The starting design is a nanobody of 114 residues, modelled against RPABC3, a subunit shared by DNA-directed RNA polymerases I, II and III, from Cuscuta sect. Cleistogrammica. All structures and binding outcomes here come from a prediction model, and none is measured.

Target: MSNIVFDETFKIVGIDVDGKIYDKVSRIDAKGEDGITDMVLDINSEIYPVFVNKLYRMVLSRTLDLGGSDNHPEGKTISLADKFEYIMHGLLYKVAEESSKVAVYISFGGLQLKLCSAPLNMSKFKLDQRLFLLLRKI

Starting design: QVQLVESGGGLVQAEGSLRLSCLVSGDVILIISMGWYRQAPGKQREFVARIQDSGITNYADSVRGRFTISKDNSKKTLYLQMGSLQPEDTAVYYCRLDSIDIYWGQGTQVTVSS

Predicted complex (target, then binder):
Amino acid sequence: MSNIVFDETFKIVGIDVDGKIYDKVSRIDAKGEDGITDMVLDINSEIYPVFVNKLYRMVLSRTLDLGGSDNHPEGKTISLADKFEYIMHGLLYKVAEESSKVAVYISFGGLQLKLCSAPLNMSKFKLDQRLFLLLRKI
Amino acid sequence: QVQLVESGGGLVQAEGSLRLSCLVSGDVILIISMGWYRQAPGKQREFVARIQDSGITNYADSVRGRFTISKDNSKKTLYLQMGSLQPEDTAVYYCRLDSIDIYWGQGTQVTVSS
């Protein structure tokens, strides 16, 4: 199985709706285009501003590399970092059941993610897993 | 160079069925998922269905129970079996491949008459 744990396109539906605590951090609320996934995510909005009603691809991956060898002439090293605009590395510290859905909680040095979706979409998450979060505008 | 070519669209009566195909050509390093989107005249493109490389599927509520997404890895082909078609399903249907980059096909027209 690939190192990609989650991949979804989100529409931003709110930014800082409960007020802003830090000038350089925004809390975004987003809805997955599948109609069932919800995301609440803290980002450094000074370096990566996002906008309501715009679409963003969010990937969670165990690694930034896609399987190339660093020193193998025939294997190109493909980095996810080269294709995404904003990257954070964090620790999955909580998995919870919420009615018919599963929620995961990841901390990226204090910036929080709550991601909630149907159990089949959440099957690759493990407690204490370290993950990269990658964002790009669509 | 990756290319997606849709086929199988056409005119069908309400309650009828169609099967769309999407052929993937070129060298794809990584397939995360493939899916179908559609765009009716004057509307924004909307999600229809997706299949992850693992086989996990997701459907828009408007098509759940009527449409089935599948793939044949040996033929590098994505399918959408559409049943119980209604005039509201009339749209151009696009194939999408989610790799490192996102690729789109050119679309195939589906028209459902009453």

Numbering is sequential along each chain and follows no antibody scheme. In the binder's CDR1, Ile29 rests on target Ile78, Leu30 on target Leu66, and Ile32 on target Ile4 and Asp7. Framework Tyr37 and Phe47 meet the target's acidic Glu33–Asp34 loop. In CDR2, Arg50 pairs with target Glu8, while Ile56 and Asn58 reach a target helix at Leu120 and Asn121. CDR3 runs past target Asp7, Thr9 and Arg57 and out to target Leu66, Ile78 and Lys83.

Round 1 puts histidine in place of Arg50 and arginine in place of Tyr59, both in CDR2. Per the model, the pair probably lowers affinity sharply. Arg50 forms a salt bridge with target Glu8, whereas Tyr59 only grazes target Asp34. The variant has no reliable pose. A shorter, mostly neutral histidine may fail to replace the bridge, but the swaps are not separated.

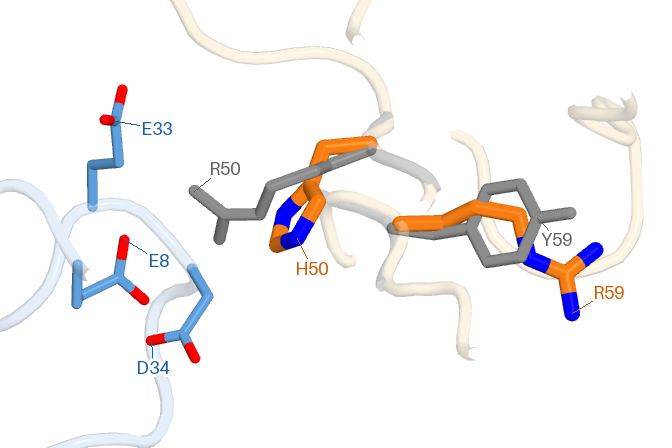
Histidine in place of Arg50 and arginine in place of Tyr59, laid onto the earlier pose, with old side chains gray, new ones orange, and target Glu8, Glu33 and Asp34 blue. Here and below, any dashes link polar atoms that lie close in one sampled model; the text follows the consensus of the predictions, so the two can differ.

In round 2, serine in place of Leu30 with proline in place of Ile100 weakens predicted binding. Both original binder residues lean on target Leu66, and Ile100 also meets target Ile78 and Lys83, with a backbone hydrogen bond to target Arg57. The model cannot place the variant with confidence. Shrinking both side chains may leave this greasy patch poorly covered.

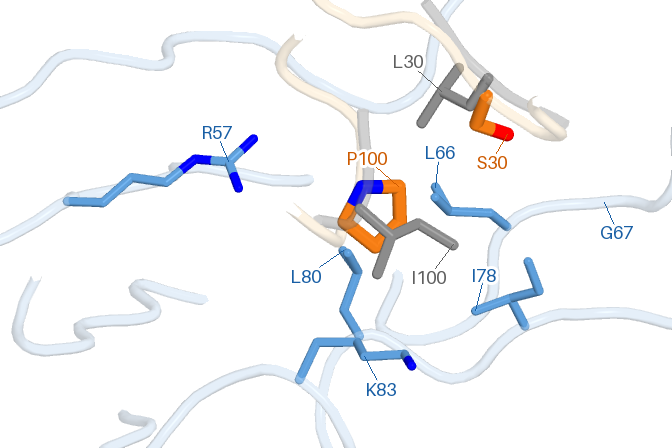
Serine in place of Leu30 and proline in place of Ile100, near target Arg57, Leu66, Ile78 and Lys83.

Round 3 tries tyrosine in place of Ile32 and glutamine in place of Asp98. In this variant, computed recognition of the target is far poorer. Binder Ile32 fits against target Ile4 and Asp7, and binder Asp98 sits near that same aspartate's like charge. No dependable pose emerges. Removing repulsion seems benign, which casts suspicion on the bulky tyrosine without isolating it.

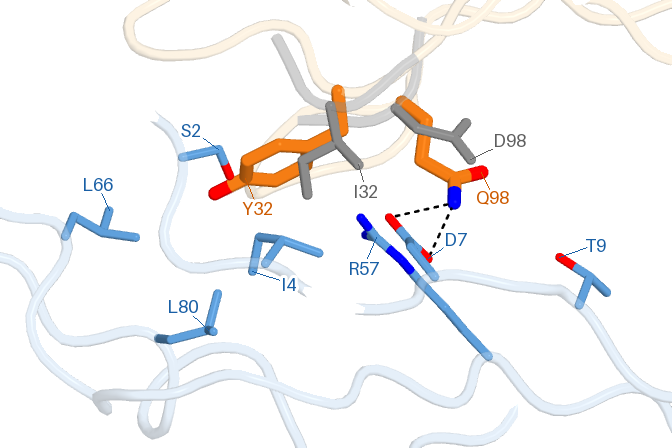
Tyrosine in place of Ile32 and glutamine in place of Asp98, near target Ile4, Asp7 and Arg57.

Round 4's variant, with phenylalanine in place of Ile32 and asparagine in place of Asp101, is predicted to bind much worse. Binder Asp101 forms salt bridges with target Lys83 and Arg136, which a neutral amide cannot do, and position 32 again receives a ring. With the pose unresolved, either swap could be responsible.

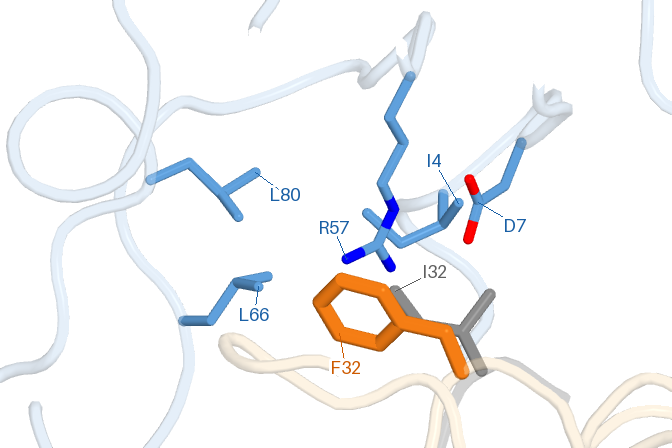
Phenylalanine in place of Ile32, near target Ile4, Asp7 and Leu66.

Round 5, tyrosine in place of Arg50 and asparagine in place of Asp98 — no predicted gain, no loss. Tyr50 keeps hold of target Glu8 through a hydrogen bond instead of a salt bridge. Asn98 trades charge repulsion for a hydrogen bond to target Asp7. The swaps may each be neutral or may cancel. The starting design remains the current lead.

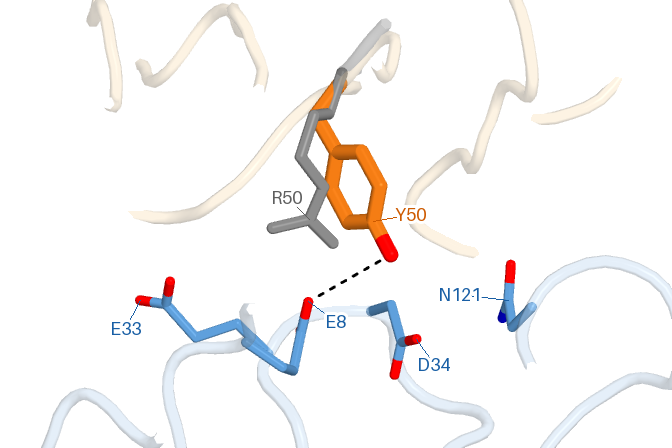
Tyrosine in place of Arg50, near target Glu8, Glu33 and Asp34.

Here is how round 6 goes, with arginine in place of Ser33 and proline in place of Ile100: it is predicted to bind better, and becomes the current lead. Binder Ser33 has no steady partner, while Arg33 makes a salt bridge and a backbone hydrogen bond with target Asp7, though near the like charge of target Arg57. Pro100 only brushes the patch that Ile100 presses on. Elsewhere, binder Arg50 gains a bridge to target Glu33, Asp98 no longer crowds target Asp7, and Leu30 lifts off target Leu66. Neither swap can claim the gain alone.

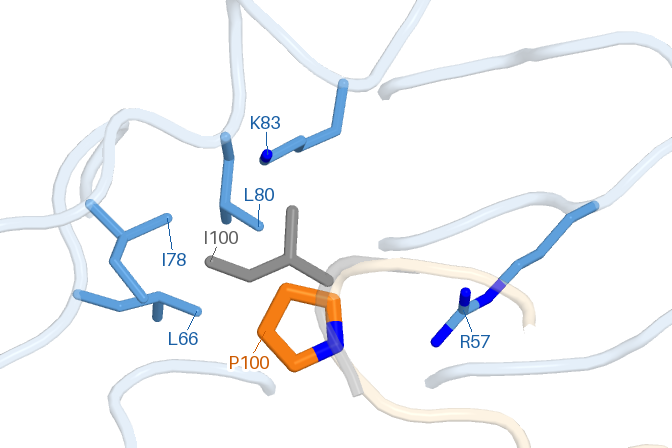
Proline in place of Ile100, near target Arg57, Leu66, Leu80 and Lys83.

Round 7 puts glutamine in place of Arg33 and glycine in place of Arg50. Per the model, this probably cuts affinity steeply. In the current lead, these binder arginines pair with target Asp7, Glu8 and Glu33. The variant finds no trustworthy pose, plausibly because so much positive charge is withdrawn from an acidic surface.

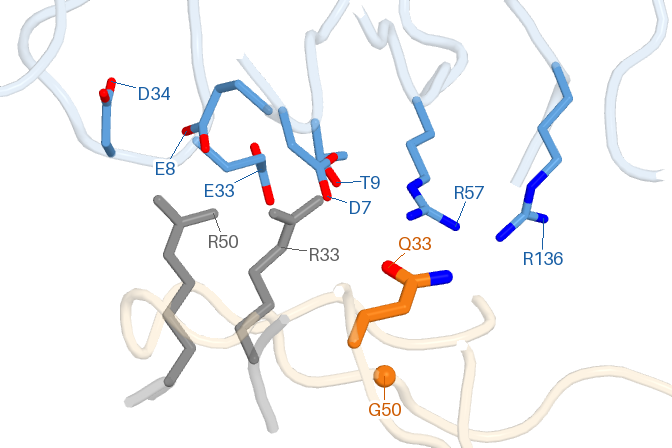
Glutamine in place of Arg33 and glycine in place of Arg50, near target Asp7, Glu8, Glu33 and Asp34.

In round 8, asparagine in place of Asp98 with leucine in place of Ile102 improves predicted binding, and both CDR3 swaps carry forward. Asp98 hardly engages the target, whereas Asn98 hydrogen-bonds to target Asp7, since an amide can donate to a carboxylate. Ile102 lies against target Ile138, and Leu102 reaches target Arg57 as well. Binder Ile32 also regains target Ile4. A better polar partner and broader packing may both contribute.

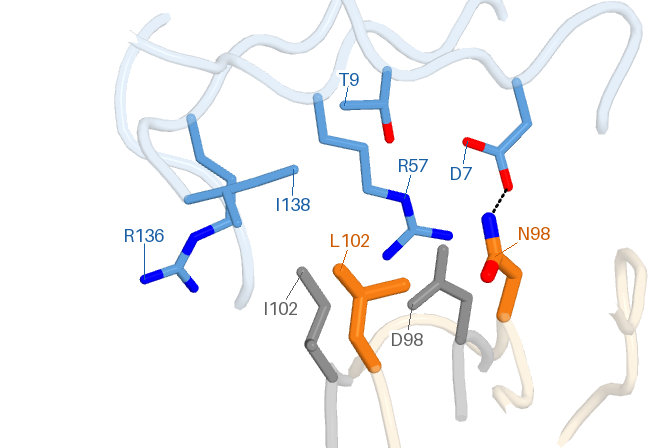
Asparagine in place of Asp98 and leucine in place of Ile102, near target Asp7, Arg57 and Ile138.

Round 9 restores serine in place of Arg33. In this variant, modelled recognition is better, making it the current lead. Binder Arg33 bonds to the backbone of target Asp7 and by now bridges to target Glu8, while serine merely skims that aspartate. Binder Phe47 regains target Glu33, but other packing is lost, so the contacts do not explain the gain. The arginine appears dispensable alongside this CDR3.

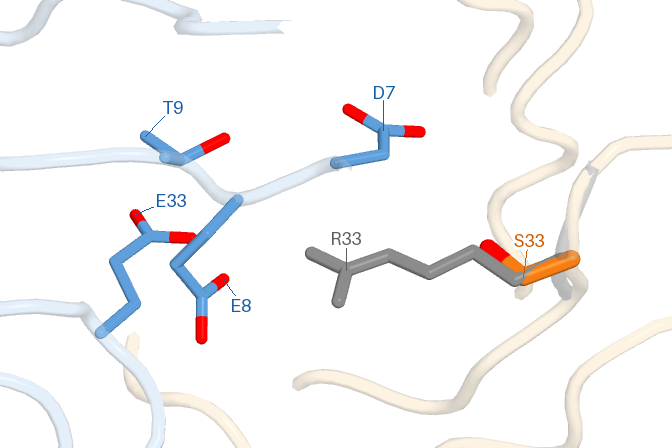
Serine in place of Arg33, near target Asp7, Glu8 and Thr9.

Round 10's variant, with glycine in place of Arg50, is expected to bind far worse. Binder Arg50 now bridges target Glu8 and Asp34, and without its side chain the model settles on no firm pose. This single swap shows that the position matters, probably because it ties the target's acidic strand and loop to CDR2.

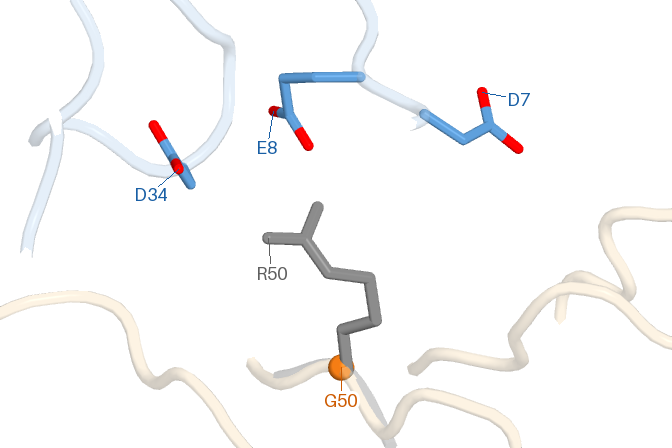
Glycine in place of Arg50, near target Asp7, Glu8 and Asp34.

Round 11, arginine in place of Ile56 and proline in place of Ser99 — drop; predicted binding is far worse. Ile56 rests on target Leu120, and the backbone of Ser99 hydrogen-bonds to target Arg57. The variant's placement is uncertain. A charge may suit the leucine poorly, or proline may bend CDR3 away from its backbone contact.

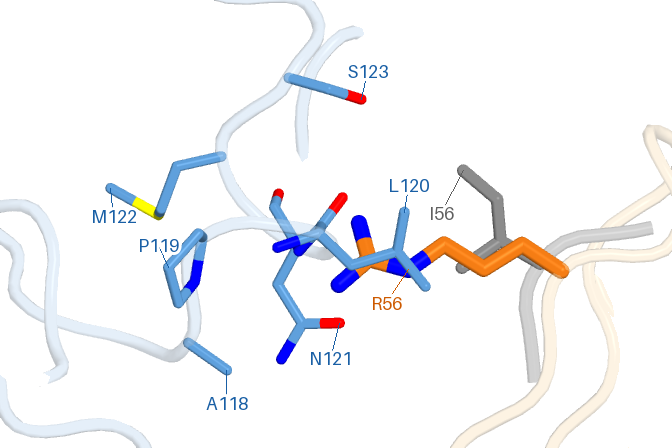
Arginine in place of Ile56, laid onto the earlier pose, near target Leu120, Asn121 and Ser123.

The story in round 12, with leucine in place of Ile32 and isoleucine in place of Leu102, is that computed binding falls a long way. Leu32 keeps target Ile4 but loses target Asp7, and Ile102 keeps target Arg57 but loses target Ile138. The bond from binder Asn98 to target Asp7 disappears, as do the bridges from Arg50 to target Asp34 and Arg96 to target Glu33. Only branching changes, which suggests that shape at one or both sites helps seat the wider interface.

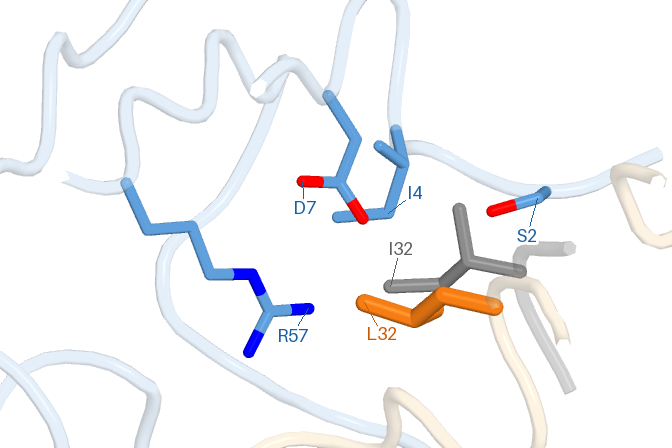
Leucine in place of Ile32, near target Ile4, Asp7 and Arg57.

Round 13 puts tyrosine in place of Leu30 and serine in place of Asp101. Per the model, affinity probably drops heavily. Leu30 is only lightly in touch with target Ile4 and Leu66, while Asp101 lies against target Lys83 in a salt bridge. No convincing pose results. The missing charge is a likely cause, though tyrosine's bulk may add to it.

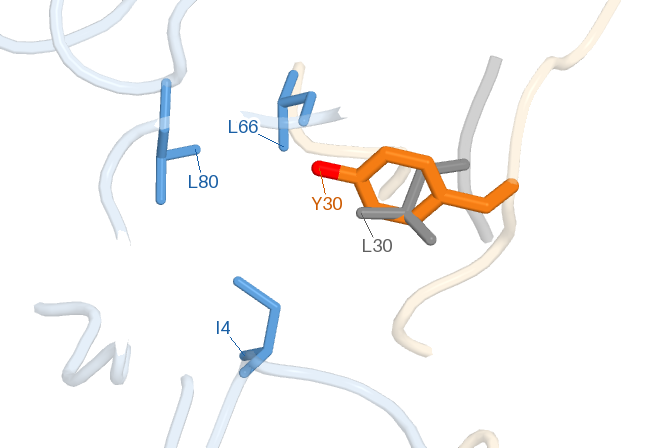
Tyrosine in place of Leu30, laid onto the earlier pose, near target Ile4, Leu66 and Leu80.

In round 14, asparagine in place of Asp101 greatly weakens predicted binding. The bridge to target Lys83 is gone, Asn101 finds no lasting partner, and the binder adopts a different pose. Asparagine is nearly the same size as aspartate, so this lone swap points to negative charge as the feature that counts.

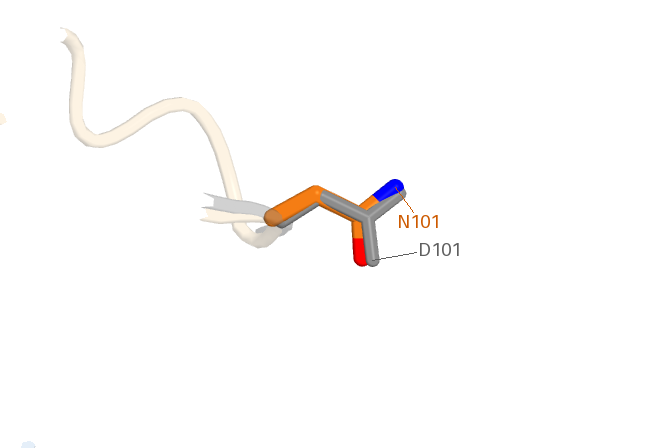
Asparagine in place of Asp101, with the old binder laid onto the new pose and no target residue close enough to draw.

Round 15 tries phenylalanine in place of Leu102. In this variant, predicted recognition is about the same, and the current lead stays. The ring covers target Arg57 and Ile138 as leucine does. Binder Asp101 gains a bridge to target Arg136, and binder Asn58 trades target Asn121 for target Asp34. The site seems to have room for a larger hydrophobe without rewarding it.

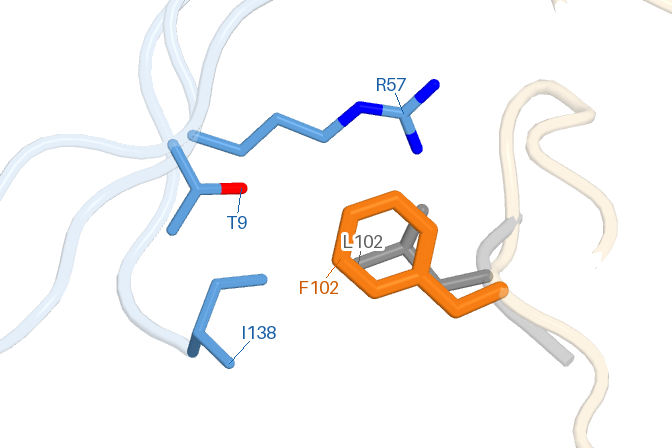
Phenylalanine in place of Leu102, near target Thr9, Arg57 and Ile138.

Round 16's variant, with tyrosine in place of Pro100 and aspartate in place of Leu102, binds much worse in the model. Tyr100 keeps proline's packing on target Leu66, Leu80 and Lys83 and adds contacts with target Ile78 and Ser79, but loses the backbone bond to target Arg57. Asp102 gives up packing on target Arg57 and Ile138 for a bridge to target Arg136, and Asn98 lets go of target Asp7. The new contacts apparently cannot make up for the lost ones.

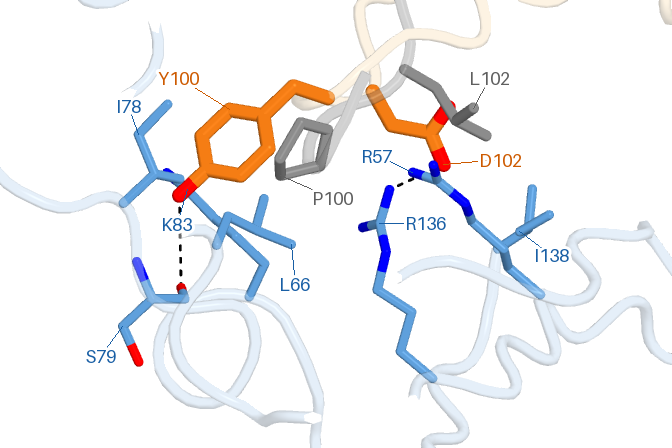
Tyrosine in place of Pro100 and aspartate in place of Leu102, near target Arg57, Ser79, Arg136 and Ile138.

Round 17, tyrosine in place of Ile56 and serine in place of Arg96 — drop; expected binding is far weaker. Tyr56 only grazes target Leu120, where isoleucine sits snugly, and Ser96 offers nothing for the lost bridge to target Glu33. Binder Arg50 also loses target Asp34, and Leu102 loses target Ile138. Either swap could start this loosening.

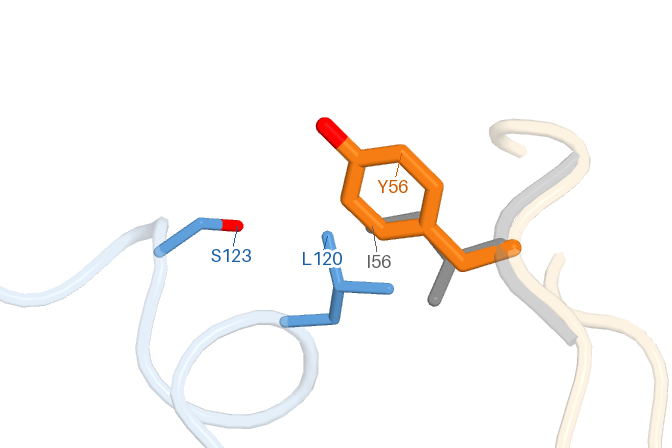
Tyrosine in place of Ile56, near target Leu120 and Ser123.

As for round 18, with leucine in place of Arg50 and phenylalanine in place of Ser99: it is predicted to bind far worse. Leucine cannot reproduce arginine's bridges to target Glu8 and Asp34, and a large ring may disturb the backbone bond from position 99 to target Arg57. Without a credible pose, both remain inferences.

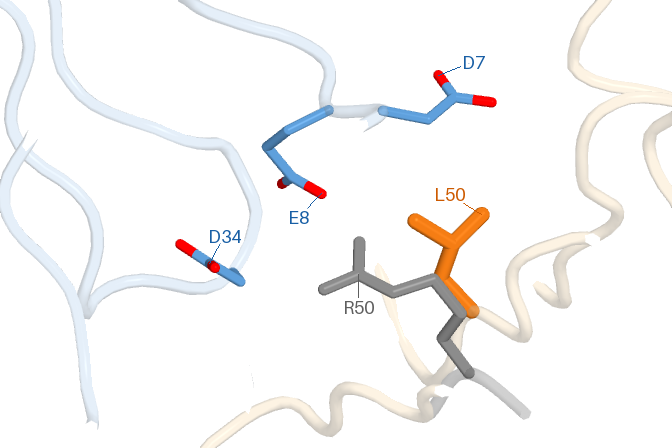
Leucine in place of Arg50, near target Asp7, Glu8 and Asp34.

The best design overall is the one from round 9, predicted to bind far better than the start. It carries asparagine in place of Asp98, proline in place of Ile100 and leucine in place of Ile102.

Final design: QVQLVESGGGLVQAEGSLRLSCLVSGDVILIISMGWYRQAPGKQREFVARIQDSGITNYADSVRGRFTISKDNSKKTLYLQMGSLQPEDTAVYYCRLNSPDLYWGQGTQVTVSS

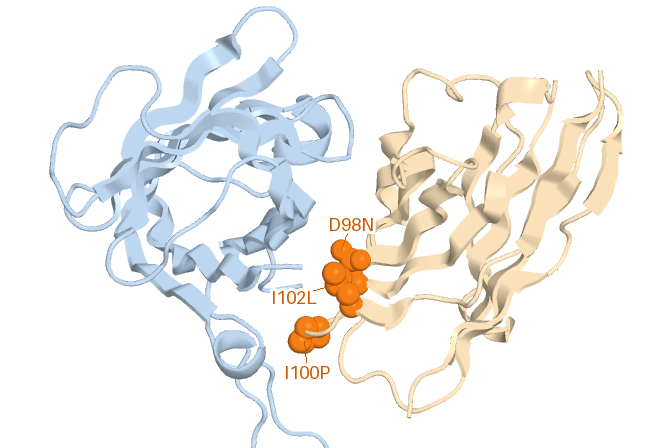
The final complex, with the target pale blue, the binder pale orange, and side chains that differ from the start as orange spheres.

Against this target, the predictions favor a binder that answers the acidic surface with cations and hydrogen-bond donors: Arg50 for target Glu8 and Asp34, Arg96 for target Glu33, and Asn98 for target Asp7. They also favor a negative charge at binder position 101, opposite target Lys83. Single swaps support Arg50 and Asp101 most directly, although tyrosine at 50 is tolerated alongside Asn98.

For packing, they favor Ile32 on target Ile4 and Asp7, Ile56 on target Leu120, Pro100 on target Leu66 and Leu80, and leucine or phenylalanine at 102 across target Arg57 and Ile138, with the CDR3 backbone bonded to that arginine. They argue against stripping the side chain from binder position 50 or neutralizing 101, and prefer serine to arginine at 33 despite its sparser contacts. On the weaker evidence of paired swaps, they also discourage aromatic rings at 32, replacing Ile56 or Ser99, and an acid at 102.